# Editing a minibinder against Ogataea 4a-hydroxytetrahydrobiopterin dehydratase

Target sequence: MLKSKMTRLSFEEALQIKDQLRLHRWTLDPRNFLERKYTFQNFEDTWAFLTKVALRSHLGGHHPKITTLYNKVTIHLTTHDVQGLTQLDFKFAERFESYANRIGLKDFN

Starting binder sequence: GEIITYEELNAAIMEAAKEIAKSLGGKVSPYKIAAALFENNQDFVSEVSDDGTVVFDREKFERARKKVARAQ

The two are predicted to dock like this:
Amino acid sequence: MLKSKMTRLSFEEALQIKDQLRLHRWTLDPRNFLERKYTFQNFEDTWAFLTKVALRSHLGGHHPKITTLYNKVTIHLTTHDVQGLTQLDFKFAERFESYANRIGLKDFN
Amino acid sequence: GEIITYEELNAAIMEAAKEIAKSLGGKVSPYKIAAALFENNQDFVSEVSDDGTVVFDREKFERARKKVARAQ
Repeated sequence: MLKSKMTRLSFEEALQIKDQLRLHRWTLDPRNFLERKYTFQNFEDTWAFLTKVALRSHLGGHHPKITTLYNKVTIHLTTHDVQGLTQLDFKFAERFESYANRIGLKDFN
Repeated sequence: GEIITYEELNAAIMEAAKEIAKSLGGKVSPYKIAAALFENNQDFVSEVSDDGTVVFDREKFERARKKVARAQ
């Protein structure tokens, strides 16, 4: 898969990429964006995660929708310019999953 | 319809896609079949919410599965 980071992926390509990258807790929303719900052990870990997300998003010029309450975070990723998903969305999803794994999630979330 | 999460919806679609792919002798990728179901989700999904849930009609989903399988 060698498409430009900003080229819109088909649903088939997106599903295949998600599976290949083992992003099993990420889901496709019917409105064609990626969603992930995280639960952290405490507020401190939640905010440490959010800080990493914010700094990475700023550096990459690609900003998720973030909803947070106490120890819970919902992330939505999409590429507005193409009204769908791109390689960039998956690159960010991988990075966020890495941050969450290094910090530690509550249970197996 | 029933209220289910995006995760449950994704799982239902992928399970159906794998079953259809198997019934077609592996000639069609389950990802292609799943994509067709997602592209036609208005046939069985309504009330898409920002809280991560949808209203899902299982009977319409079964009809959509058959339609997608026939189109392959």

The target is 4a-hydroxytetrahydrobiopterin dehydratase from Ogataea, and the binder is 72 residues long. On one side of the site, a target helix presents hydrophobic F11 and L15 among polar E12, Q16 and D19. On the other, strands and loops carry R25, T27, L28, D29, P30, R31, F33 and E35.

At the start, the binder's helix 2 lies against the target helix, its helix 1 meets the strands and loops, and its V48 and D50 reach target R31. All structures and binding outcomes here are computer predictions rather than measurements.

## G52Q

What happens when glutamine replaces G52 in the binder's strand 3? Predicted affinity decreases sharply. The glycine only grazes target E35 and K37, and the variant cannot be placed reliably on the target. The position may need glycine's small size or backbone flexibility.

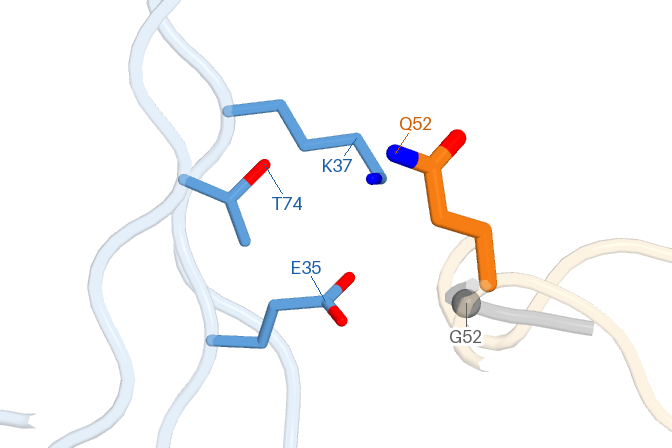
G52Q laid onto the earlier pose, with the old residue in gray, the new one in orange, and target E35, K37 and T74 in blue. These views use one predicted model apiece and draw its polar contacts as dashes; the text follows the consensus of the predictions, so the two can differ.

## S29Q and D50Y

How do two binder loop edits, S29Q and D50Y, fare together? They come out far behind in the prediction. Beforehand, S29 brushes target E12, while D50 forms salt bridges with target R31 and K65. Afterward, no dependable binding arrangement emerges. Losing the negative charge is a plausible cause, but the two edits cannot be separated.

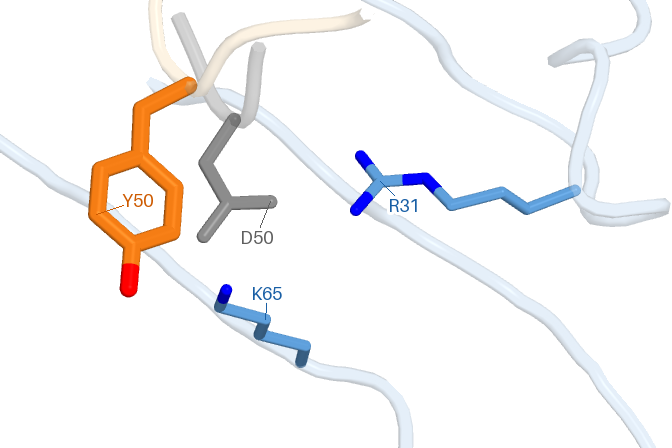
D50Y laid onto the earlier pose, beside target R31 and K65.

## N41Y

Does N41Y suit the binder's helix 2? The variant is inferior by the score. Tyrosine rests against target P30, which asparagine scarcely reaches. Binder F38 also moves its contact from target L28 to P30, while binder Y6 and L9 lose P30. The large ring may gain its contact at its neighbors' expense.

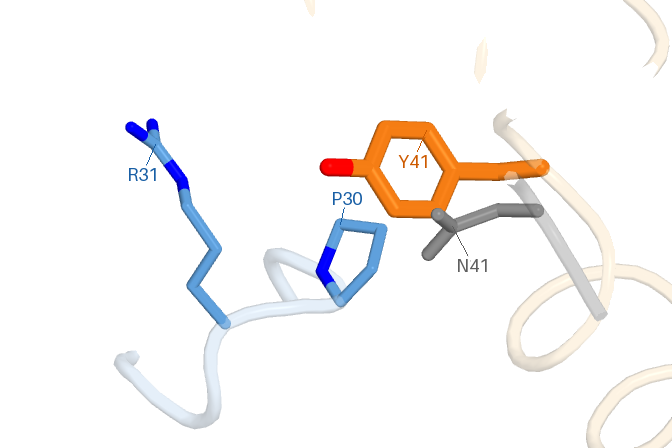
N41Y with target P30 and R31.

## E39T

What does E39T do in the same helix? Predicted affinity decreases. Glutamate lies against target F11, whereas threonine hardly meets it. Even a charged side chain can offer its methylene groups to an aromatic ring, and threonine is probably too short to do the same job.

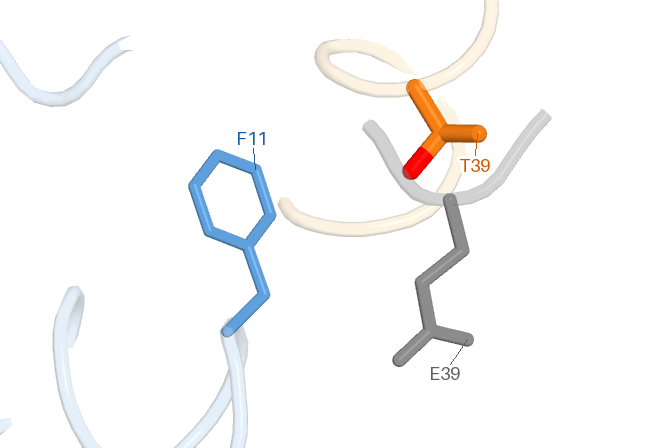
E39T beside target F11.

## N10Q and N41Y

What if N41Y is paired with N10Q in the binder's helix 1? This variant comes out far behind the current lead in the prediction. Like asparagine, Q10 touches target T27 and L28 and hydrogen-bonds to the L28 backbone. However, the binder shifts: Y41 has no lasting contact, and Y6 trades target D29, P30 and E35 for T27 and the L28 backbone. The drop exceeds that of N41Y alone, suggesting that the longer glutamine adds a cost in this combination.

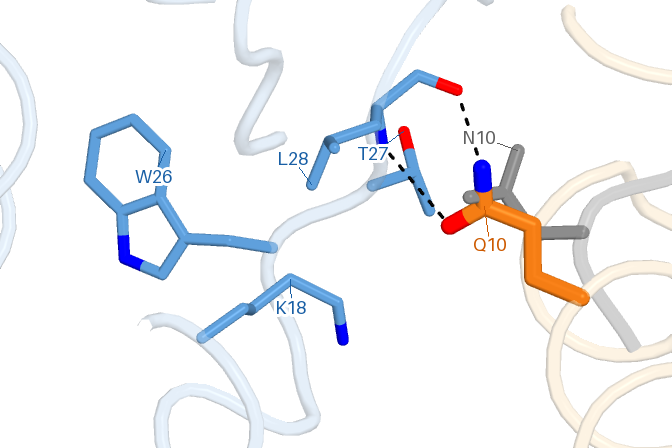
N10Q with target K18, W26, T27 and L28.

## N41R

How does a positive charge, N41R, perform in helix 2? It is inferior by the score. Arginine forms a salt bridge with target D29 and leans on P30, but the binder moves and its Y6 loses both of those partners. The new salt bridge apparently does not repay the rearrangement.

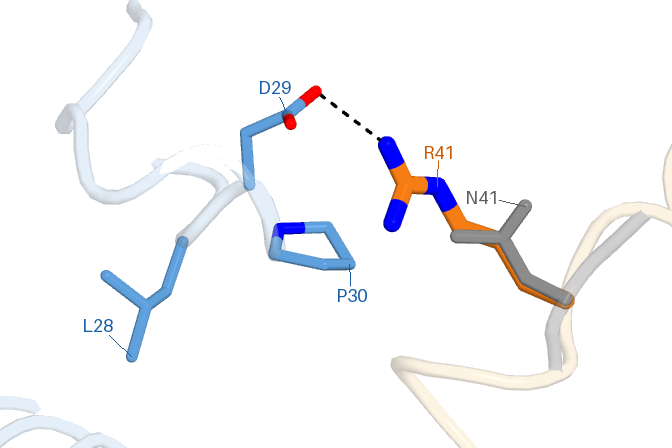
N41R near target L28, D29 and P30, with the old binder laid onto the new pose.

## E39R and S49Y

What follows from E39R in helix 2 plus S49Y in strand 2? Predicted affinity decreases steeply. In the current lead, binder E39 sits against target F11 and binder S49 skims target R31. The variant's placement is too uncertain for contacts to explain the loss, and either edit could be responsible.

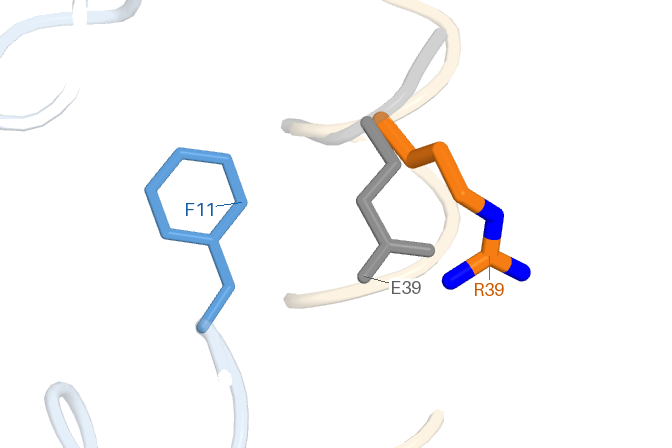
E39R beside target F11.

## N10E

Can helix 1 take an acid through N10E? The edit comes out behind in the prediction. Glutamate keeps the hydrogen bond to the target's L28 backbone and adds a salt bridge with target K18, but gives up asparagine's packing against T27 and L28. Binder Y6 also loses its hydrogen bond to target D29. Together with the N10Q variant, this suggests that the shorter asparagine fits better.

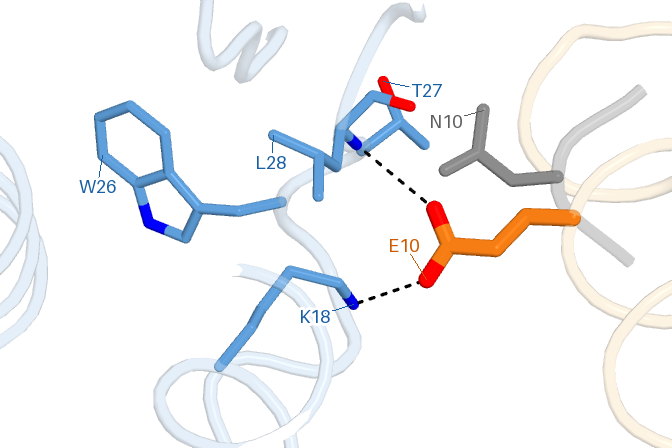
N10E with target K18, W26, T27 and L28.

## E7H and D50P

What is the effect of replacing two binder acids, with E7H and D50P? Predicted affinity decreases. In helix 1, histidine retains contact with target T27 but lacks glutamate's salt bridge to R25. In the loop, proline forfeits the bridges to target R31 and K65. Lost charge pairing is a likely explanation, though each edit's share is unknown.

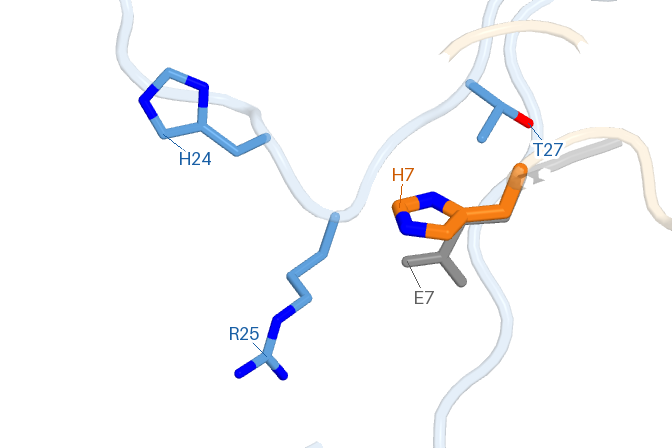
E7H with target H24, R25 and T27.

## K32S and F38Y

How does helix 2 respond to K32S with F38Y? The pair is far inferior by the score. Serine replaces lysine's packing against target E12 with a hydrogen bond. Phenylalanine nestles among target F11, L15 and L28, whereas tyrosine touches F11 and P30. Its hydroxyl may suit that hydrophobic patch poorly, although K32S could also contribute.

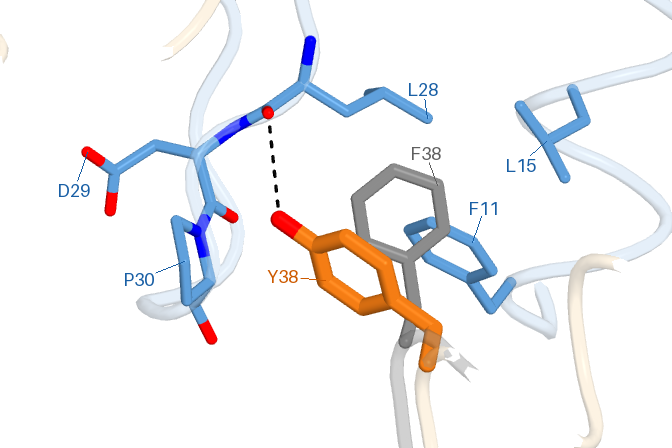
F38Y with target F11, L15, L28, D29 and P30.

## A21S

Does A21S in the binder's helix 1 make a difference? Predicted affinity increases, and this variant replaces the starting design as the current lead. Neither alanine nor serine makes a persistent contact with the target, so the contacts do not explain the gain.

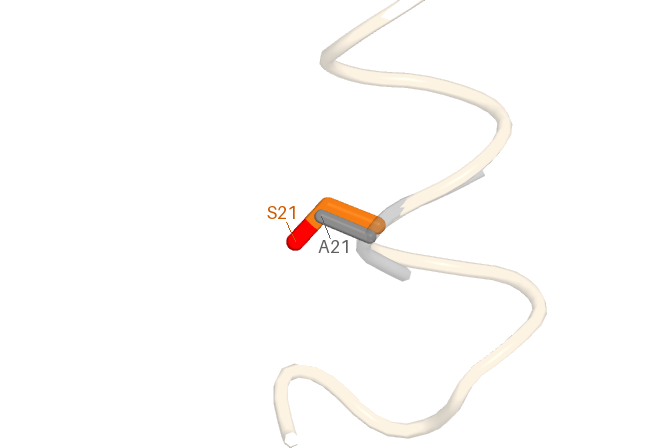
A21S, with no target residue close enough to be drawn.

## Y6R and N41Q

With S21 in place, what do Y6R and N41Q bring? They come out ahead in the prediction, and both are carried forward. In helix 1, Y6 hydrogen-bonds to target D29 and R31 and lies against D29 and E35. Arginine instead touches T27, and sits near the like-charged R31.

In helix 2, Q41 settles against target P30. Binder F38 exchanges target L28 for P30, and binder Y31 picks up target E12. Arginine may suit the nearby acids, and glutamine may reach P30 with less disruption than tyrosine or arginine, but neither edit can be credited alone.

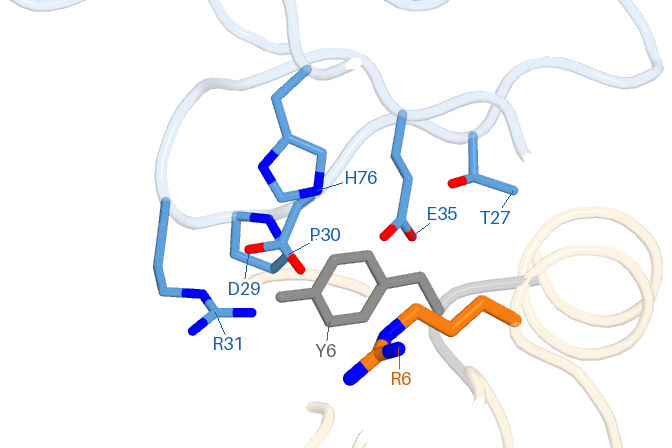
Y6R with target T27, D29, P30, R31 and E35.

## Y31K

What happens when Y31K swaps a ring for a positive charge in helix 2? Predicted affinity decreases greatly. Tyrosine spans target E12, L15, Q16 and D19 and hydrogen-bonds to D19. With lysine, the binder finds no convincing position. Despite the neighboring acids, charge seems a poor substitute for a broad ring with a polar tip.

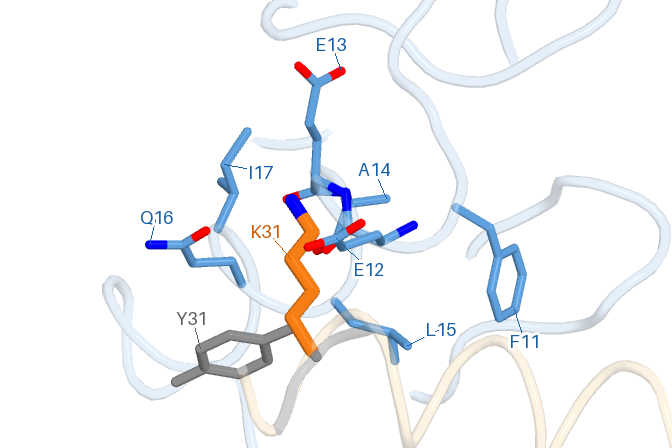
Y31K laid onto the earlier pose, near target F11, E12, L15 and Q16.

## V54A

How does trimming a side chain in the binder's strand 3, V54A, work out? The variant is superior by the score and becomes the current lead. Neither residue steadily touches the target, yet binder R6 gains packing against target F33 and E35, while binder Y31 loses target E12. The benefit may be indirect, with the smaller residue letting helix 1 settle differently.

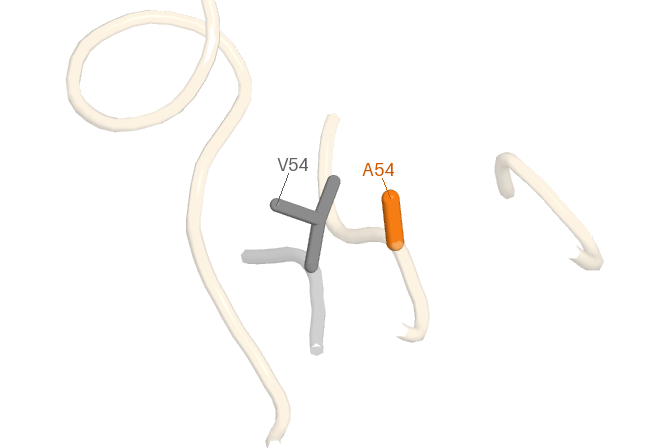
V54A, with no target residue near enough to be drawn.

## R6S and K32Q

What if two binder positive charges are removed, through R6S and K32Q? The variant comes out far behind in the prediction. In the current lead, R6 lies across target T27, F33 and E35 and forms salt bridges with D29 and E35. Serine offers only a hydrogen bond to E35. Meanwhile, Q32 scarcely reaches target E12, where lysine rests. Reach and charge probably matter, though the loss cannot be assigned to one position.

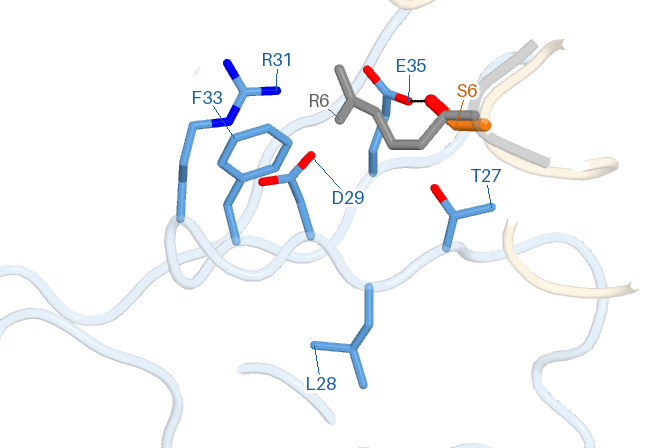
R6S with target T27, D29, R31, F33 and E35.

## E7Y

Does an aromatic edit, E7Y, suit helix 1? It is inferior by the score. Tyrosine preserves packing against target R25 and T27 but cannot form glutamate's salt bridge to R25, and binder F38 loses target P30. The E7H variant lacks the same bridge, which points to a preference for negative charge here.

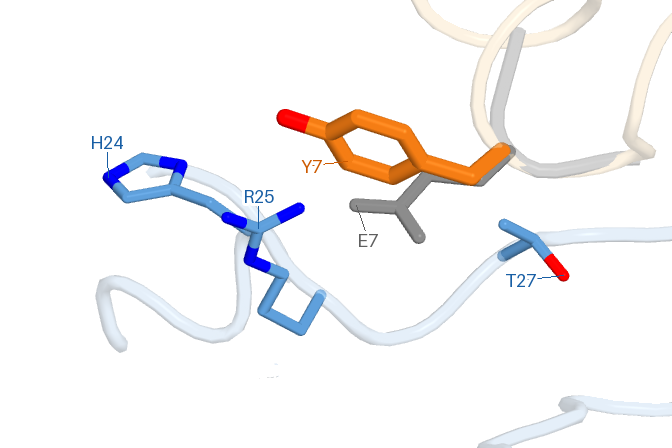
E7Y with target H24, R25 and T27.

## The final design

The best design carries Y6R, A21S, N41Q and V54A, and comes out far ahead of the start in the prediction, with a confidently modelled interface.

Final binder sequence: GEIITREELNAAIMEAAKEISKSLGGKVSPYKIAAALFENQQDFVSEVSDDGTAVFDREKFERARKKVARAQ

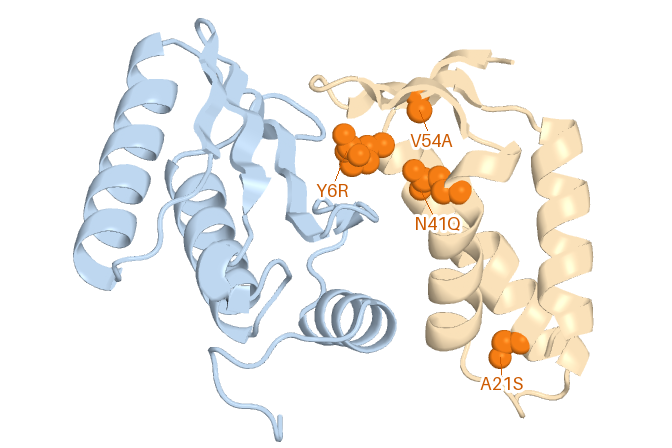
The final complex, with the target in pale blue, the binder in pale orange and the side chains changed by Y6R, A21S, N41Q and V54A as orange spheres.

## What this target wants from a binder

Against the target helix, the predictions favor aromatic side chains: binder Y31 covers target L15 and Q16 and hydrogen-bonds to D19, while binder F38 meets hydrophobic F11, L15 and the nearby P30. Binder K32 and A35 rest on target E12. The case for Y31 comes from a single edit, while those for F38 and K32 rest on paired edits.

Along the target's strands and loops, they favor well-fitted polar residues. These are a long, positive side chain at binder position 6 for target D29 and E35, an acid at 7 for target R25, and a compact asparagine at 10 for the target's L28 backbone. At binder position 41, glutamine suits target P30, at least alongside R6.

The predictions argue against replacing binder Y31 with lysine, removing the charge at 7, lengthening N10, shortening E39 to threonine or enlarging G52 to glutamine. They also disfavor tyrosine or arginine at 41 in the starting design, where new contacts come with losses elsewhere. Away from the interface, they favor small residues, serine at 21 and alanine at 54, so positions that make no steady target contact deserve attention too.